Shaping a minibinder against a row of leucines

The surface this binder covers is mostly helical and rich in leucine, with a few charged and polar side chains at its edges. It lies near the C-terminus of an FAD-binding domain-containing protein from Hyphomicrobiales. The structures and outcomes described here are all model predictions, and none has been tested in an experiment.

Target sequence: MTLNGNEPSRSRDIIVVGAGIAGLALTRQLVSRNFDVVTLERRNEIVDAGLAINLPGNAIAALNELGLQEQVAAAGTPVLKRQYRTDTDRLLFEIDEERFWGRENLPRCLRRSELATILLEGIPHDTIKRRADVASIFSGDDHVEVKTTDGELLRAKYLIGADGVFSTVREMTLSASTTSRSLLAQSSWRFIAKNPGVHCWTIWMGRQAMVLLIPVGRDDVYCWATVTDDREEPISINSLVQRTEKFPLAPRRVLEEALSDPARIHLSPIDEIDLPRWGRGRTVLIGDAAHATAPVWAQGAALALEDSLVLSDLLVKNEDGSDLAEHFTQLRRSRVRHVKEMTDRTAKVSHLPVALRNLLFPLLGPLSYKNTYGPLKRSFR

Starting binder, 66 residues: DDEEIDRAIEKILEFLRRLSRRSGHRFVRHVIRQIVRALRLIFGPDILDRDSESMKKLRRMIRRYS

Structure prediction before any mutation:
């Protein structure tokens, strides 16, 4: 019956698919610029089951341009230093993040739920439709339509895919389900645990595994870990434990805590997306849906936030009929390519013989950091 | 930064000179090959083409032990 809300009440300006960081940042921007937006999220709540996020300086710069500097500073834990260590706890090199980025763009780590809450402030609650899983997409000359799995039909001028590395929008509109395994490793383990005495961003790099711990809040660390040797074995937590058995006590204690409650562990593939264009017709992809890469430089959120600001600006200037996807791709391609290239180089370096890596990183590690992050200090728009 | 790259190369050269006083020719050649591989992975395949005094010295050392 047409009166019970099963049919679209109006054609909207924009449908956004996904309420992760990319989707929330874009929705926030579009609402503030008076677009009629609906954002579809398949889950009931924006869940972050014990995850955190490391925000490097260009992510902080993007959040500052979103007007969120004070909220992020209040919620986030400063990342003042990075320490790169061997699996025997010998310091290879240290980065002074505050000196490199300055106080205004000081990197921070915070719970993903805290960042989501910050981004949600200012979005009217009925803008985001939860439990809204996309079943089909129609793309016409002058509009798009999305049908949800419960039968709701939505119509808009543009569709934005912000639905992550396994994007349904990309699959349905580009006929592209092209993911590739990272050169770094097949999978990552991510979780939050009690802080075992770590005072800064610290990575231990062994022959077969890496474990990163980042303080978050007063009493916790965020852990990211991976197994770097090849790779036809099934990926399991036992693989990580075996390869870290000779690591220092701090990372081992964190892994042991995770084993005692494995439901907290987020195990996911490290998949990458490489597309010549980030959309087609009236559909544009942003964030991981467009250009996911291995997280070694923590650039997923940063690029997603930058994408949302650039695309919002383009949508304000957009004349109906222009090739929005091509224009967006042209503006963002060089910066994304830089991150992908630096990620590939880091992956290859991680597979060098350990003795050589440990010899060279005190000399070359700070330069590698500057080569990666230096260009990202430049304005993204 | 160009100056930082050259400083790092000079430190690598100092290490190699010390190594060559204590090690046989074949071992030093092996270490040099591994260092060249790492430089290419970190800075890209064209790093050895860099026009600097430190890199000229490294290229001479590569030739000496080739």
């Amino acid at each position: 019956m047409t009166l019970n809300g099963n049919e679209p009440s109006r054609s909207r300006d924009i449908i956004v698919v996904g309420a992760g960081i990319a989707g929330l940042a874009l929705t926030r921007q579009l609402v503030s610029r008076n677009f009629d937006v609906v954002t579809l999220e398949r889950r009931n709540e924006i869940v972050d089951a014990g995850l955190a996020i490391n925000l490097p300086g260009n992510a902080i710069a993007a959040l500052n341009e979103l007007g969120l500097q004070e909220q992020v500073a209040a919620a986030g834990t400063p990342v003042l230093k990075r320490q790169y260590r061997t699996d025997t706890d010998r310091l290879l090199f240290e980065i002074d993040e505050e000196r490199f980025w300055g106080r205004e763009n000081l990197p921070r780590c915070l719970r993903r739920s805290e960042l989501a809450t910050i981004l949600l402030e200012g979005i009217p609650h009925d803008t985001i439709k939860r439990r809204a899983d996309v079943a089909s997409i129609f793309s016409g000359d002058d509009h798009v339509e999305v049908k949800t799995t419960d039968g709701e039909l939505l119509r808009a001028k543009y569709l934005i895919g912000a639905d992550g590395v396994f994007s349904t929008v990309r699959e349905m509109t580009l006929s592209a389900s092209t993911t590739s395994r990272s050169l770094l490793a097949q999978s990552s383990w991510r979780f939050i645990a009690k802080n075992p005495g770590v005072h800064c961003w610290t990575i231990w790099m062994g022959r077969q595994a890496m474990v990163l711990l980042i303080p978050v809040g007063r009493d916790d660390v965020y852990c990211w870990a991976t197994v770097t040797d090849d790779r036809e074995e099934p990926i399991s937590i036992n693989s990580l434990v075996q390869r870290t058995e000779k690591f220092p006590l701090a990372p081992r204690r964190v892994l042991e805590e995770a084993l005692s409650d494995p439901a907290r562990i987020h195990l996911s593939p490290i998949d990458e997306i490489d597309l010549p264009r980030w959309g087609r017709g009236r559909t544009v992809l942003i964030g991981d849906a467009a250009h996911a890469t291995a997280p070694v430089w923590a650039q997923g959120a940063a690029l997603a936030l930058e994408d949302s600001l650039v695309l919002s600006d383009l949508l304000v200037k957009n004349e109906d009929g222009s090739d929005l996807a091509e224009h967006f791709t042209q503006l963002r391609r060089s910066r994304v390519r830089h991150v992908k290239e630096m990620t590939d180089r880091t992956a290859k370096v991680s597979h060098l013989p350990v003795a050589l890596r440990n010899l060279l990183f005190p000399l070359l590690g700070p330069l590698s950091y500057k080569n990666t992050y230096g260009p990202l200090k430049r304005s993204f728009r | 930064d160009d100056e930082e790259i050259d400083r790092a190369i000079e430190k690598i050269l100092e290490f190699l000179r010390r190594l060559s006083r204590r090690s046989g020719h074949r071992f030093v050649r092996h270490v040099i090959r591994q260092i060249v591989r790492a430089l290419r992975l970190i800075f890209g395949p064209d790093i050895l083409d860099r026009d600097s005094e430190s890199m000229k010295k490294l290229r001479r050392m590569i030739r000496r032990y080739s």

Two binder helices meet the target. The first lies along the target's L359, L363 and L367, and the second reaches its K348, L352, L356 and L364. Each mutant is built on the running best and compared with it, and mutated positions always refer to the binder.

Does I to L at position 12 reduce the binder's affinity for the target? In the first helix, I12 only grazes the target's L360, L363 and L364. No, predicted affinity seems steady. The leucine settles against L363, but trading one greasy side chain for another of equal size apparently gains little. The starting design remains the running best.

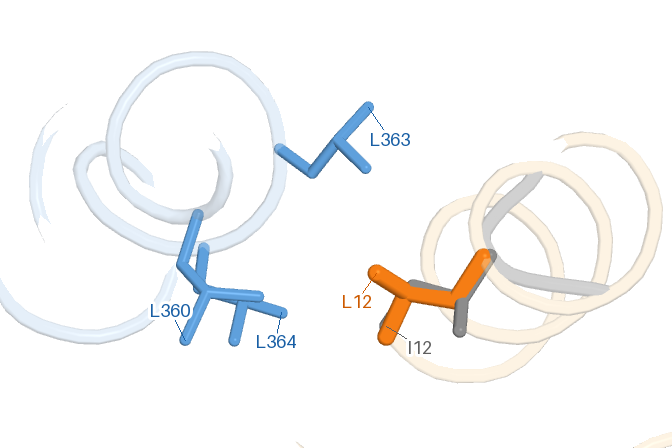
I to L at position 12 beside the target's L360, L363 and L364, with the old side chain gray, the new one orange and target residues blue. Each close-up shows one of several predicted models, with close polar atoms joined by dashes; the text goes by what most predictions agree on, which may be fewer bonds.

Would I to T at position 12, R to Y at position 37 and L to E at position 41 together tighten or loosen the grip? Besides I12's light contacts, the second helix's R37 rests on the target's L352, and L41 on its K348 and V349. Loosen it, the prediction says. No reliable bound arrangement emerges, so contacts cannot identify a culprit, and all three mutations are dropped.

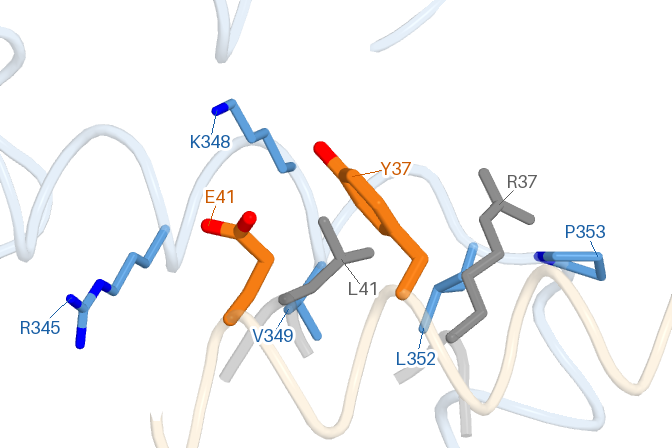
L to E at position 41 and R to Y at position 37, near the target's K348, V349 and L352.

Are F to H at position 15, R to Q at position 40 and L to N at position 41 expected to increase affinity? F15 lies against the target's L359, R40 has no lasting contact, and L41 meets the target's K348 and V349. Yes, an increase is expected, and all three are kept. H15 holds on to L359, while N41 keeps only K348. Elsewhere, the binder's A8 gains the target's L363 and R37 loses L352. These shifts don't explain the gain, though position 41 evidently need not be hydrophobic.

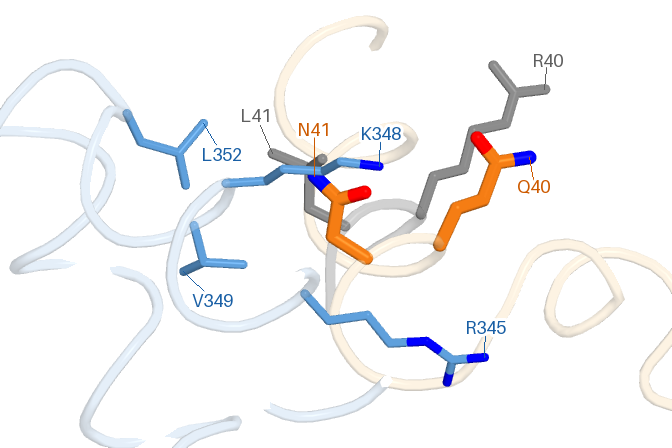
L to N at position 41 and R to Q at position 40, with the target's R345, K348, V349 and L352.

With Q to M at position 34, is predicted binding stronger or weaker? Q34, in the second helix, leans on the target's L356. Stronger. Methionine keeps that contact and adds the target's loop residue P353. Its flexible, nonpolar chain probably suits proline and leucine better than a polar amide does. M34 joins the running best.

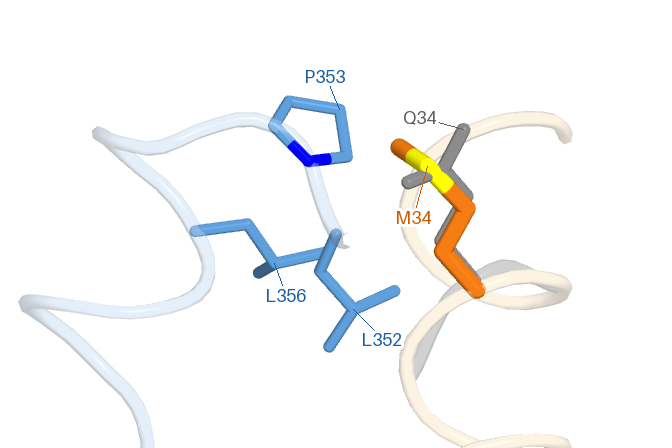
Q to M at position 34, with the target's L352, P353 and L356.

Does I to V at position 42 reduce affinity? I42 sits against the target's L364 and S368 and makes a backbone hydrogen bond to its N371. No, affinity seems to increase in the model, and valine is carried forward. All three interactions survive, while the binder's I12 loses touch with L364. A side chain one carbon smaller may fit more comfortably, but the contacts offer no clear reason.

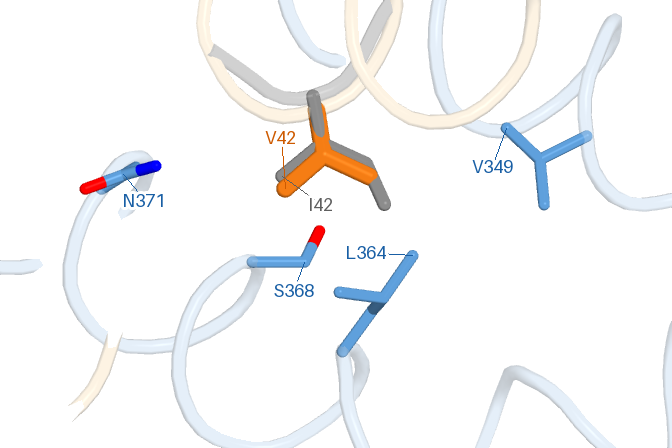
I to V at position 42, among the target's V349, L364, S368 and N371.

Would A to V at position 8 tighten or loosen the grip? A8, in the first helix, nestles against the target's L363. It is predicted to loosen it, so alanine stays. Valine reaches the same leucine and gains no new partner. Its branched side chain may crowd a close approach, and it also favors helices less than alanine does.

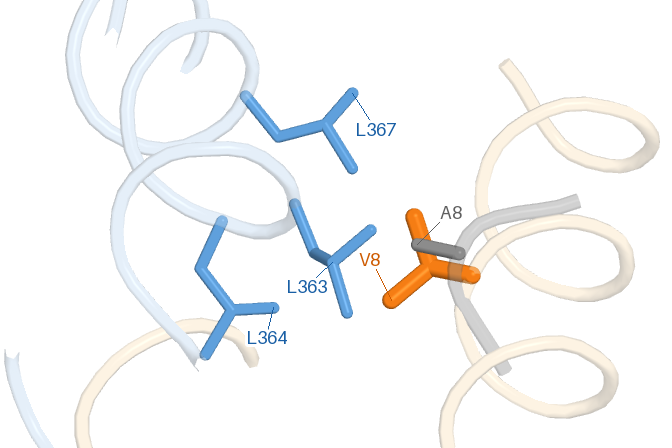
A to V at position 8, with the target's L363, L364 and L367.

Is K to F at position 11 expected to increase affinity? K11, one helical turn along, also lies on the target's L363. No; a large decrease is expected, and lysine stays. The ring touches both L359 and L363, so more contact does not guarantee a better design. Perhaps this spot suits a flexible chain that can lay its carbons on leucine while its charge points into water.

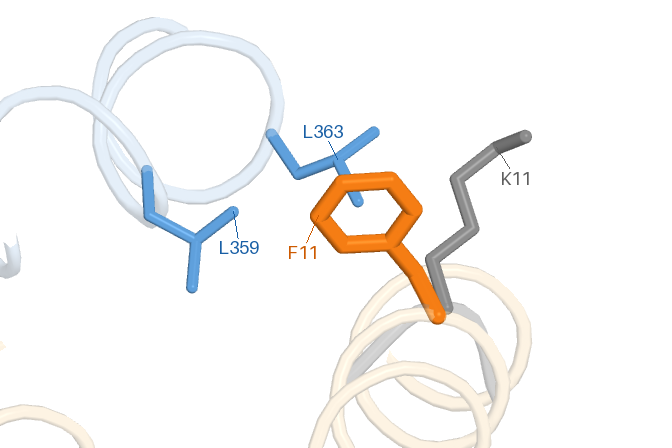
K to F at position 11, next to the target's L359 and L363.

With E replacing I at position 5 and M replacing R at position 37, is predicted binding stronger or weaker? I5 brushes the target's L367, and R37 now has no stable partner. Stronger, and both are adopted. E5 still only brushes L367, but M37 rests on the target's L352, and the binder's V42 picks up L367. Methionine plausibly suits a leucine with a lysine nearby better than positively charged arginine does, though the two mutations cannot be credited separately.

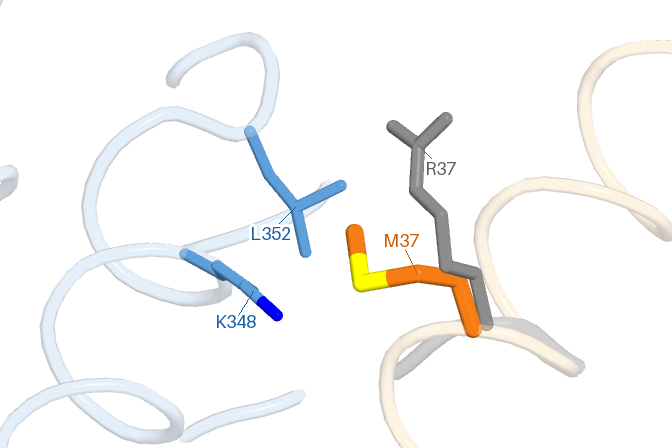
R to M at position 37, with the target's K348 and L352.

Does L to F at position 19 reduce affinity? L19, in the first helix, makes no consistent contact with the target. No, modelled affinity seems steady. Phenylalanine makes none either, which probably explains the tie, although the binder's I12 regains the target's L364. The running best keeps its leucine.

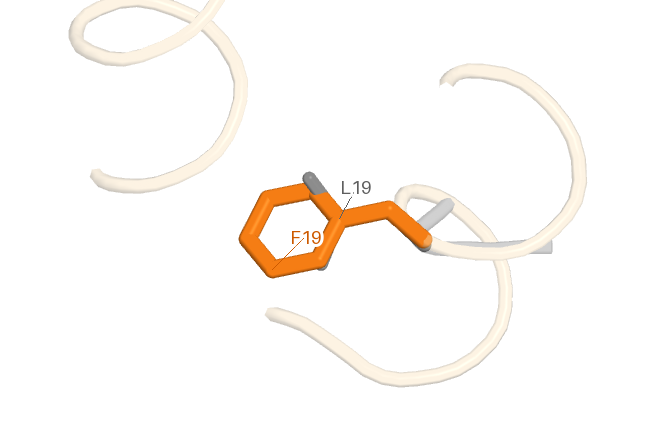
L to F at position 19, with no target residue close enough to draw.

Would D to W at position 1, E to W at position 4 and A to L at position 8 tighten or loosen the grip? D1, in the opening loop, skims the target's L367. E4 lies on that leucine and forms a salt bridge with the target's K370, while A8 meets L363. Loosen it greatly, by prediction, and the mutant is discarded. The model cannot place it with confidence. Removing the salt bridge and crowding position 8 are both plausible causes.

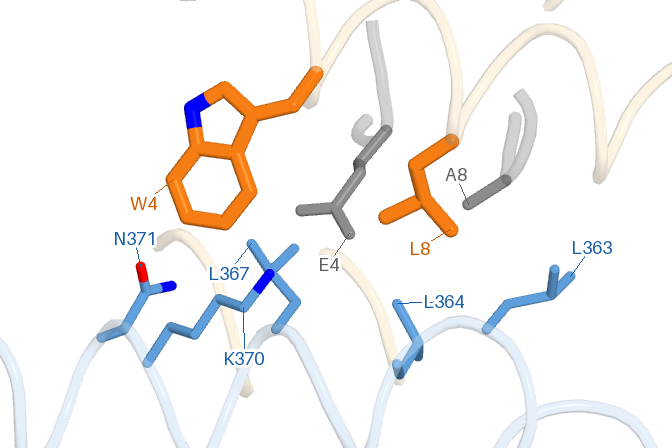
A to L at position 8 and E to W at position 4, with the target's L363, L367 and K370.

Are D to Q at position 1 and V to A at position 42 expected to increase affinity? D1 just reaches the target's L367, while V42 touches L364, L367 and S368 and hydrogen-bonds to N371 through its backbone. No; a large decrease is expected, and neither is kept. Q1 has no lasting contact, and A42 retains only L364 and the hydrogen bond. Alanine is probably too small to fill the space, though the mutation at position 1 may contribute.

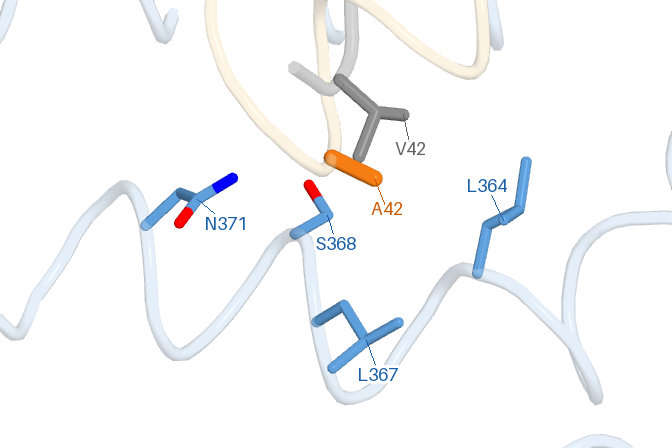
V to A at position 42, with the target's L364, L367, S368 and N371.

With H to R at position 30 and F to L at position 43, is predicted binding stronger or weaker? Both sit in the second helix, where H30 has no regular target contact and F43 covers the target's L364 and L367. Stronger, and both enter the running best. R30 finds no partner, and L43 keeps only L367. However, the binder's E5 now rests on L367 and M37 reaches the target's K348. Losing the ring may let the helices settle closer, but neither mutation is tried alone.

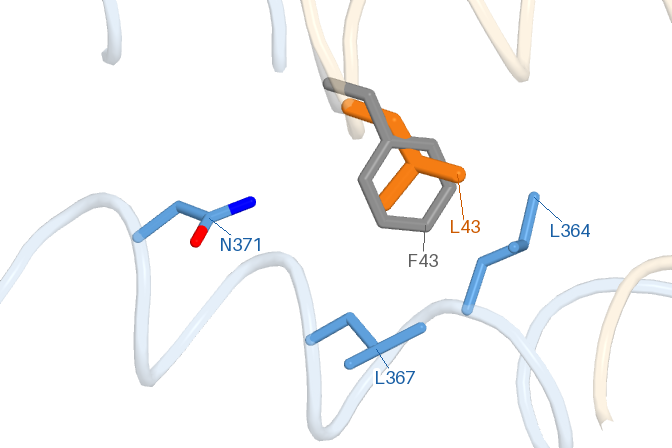
F to L at position 43, beside the target's L364, L367 and N371.

Do E to G at position 5, V to T at position 31 and M to T at position 34 reduce affinity? E5 lies on the target's L367, V31 grazes L356, and M34 spans L352, P353 and L356. Yes, predicted affinity seems to fall sharply, and the mutant is set aside. No dependable complex emerges. Glycine may weaken the first helix, and the threonines offer less nonpolar surface, but the blame cannot be divided.

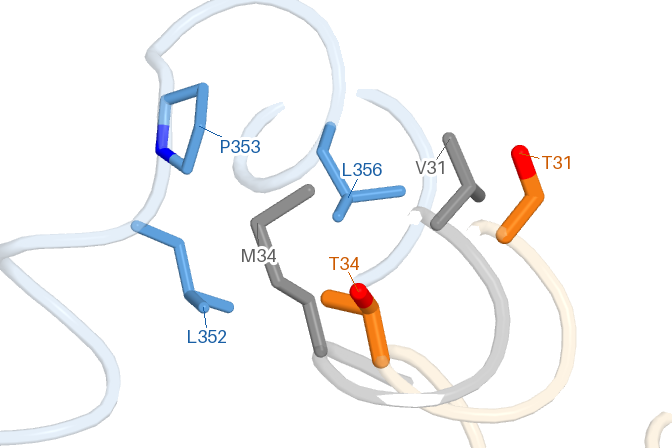
M to T at position 34 and V to T at position 31, near the target's L352, P353 and L356.

The best design overall carries E5, H15, R30, M34, M37, Q40, N41, V42 and L43. Its modelled interface is confident, and it is predicted to bind far better than the start.

Final binder: DDEEEDRAIEKILEHLRRLSRRSGHRFVRRVIRMIVMALQNVLGPDILDRDSESMKKLRRMIRRYS

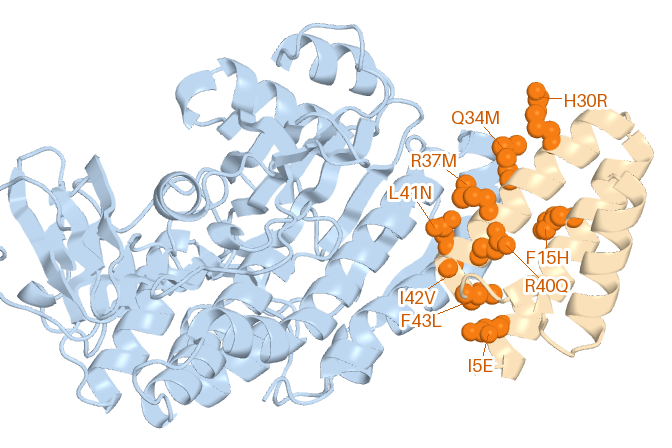
The final complex, with the target pale blue, the binder pale orange and side chains that differ from the start as orange spheres.

The predictions favor covering this target's leucines with nonpolar side chains of moderate size. On the binder's second helix, that means methionine at 34 for the target's L352, P353 and L356, and valine at 42 for L364, L367 and S368, with a backbone hydrogen bond to N371. The binder's I35, M37, L39 and L43 complete that face, while position 41 accepts asparagine beside the target's R345.

On the first helix, they favor a small alanine at 8 and a flexible lysine at 11, both against the target's L363. The binder's I12 and H15 cover L360 and L359, and its glutamates at 4 and 5 lie on L367, with E4 pairing with the target's K370. The clearest things to avoid are extra bulk at 8 and an aromatic ring at 11. Combined mutants also caution, less directly, against losing E4, shrinking 42 to alanine or putting a short polar side chain at 34.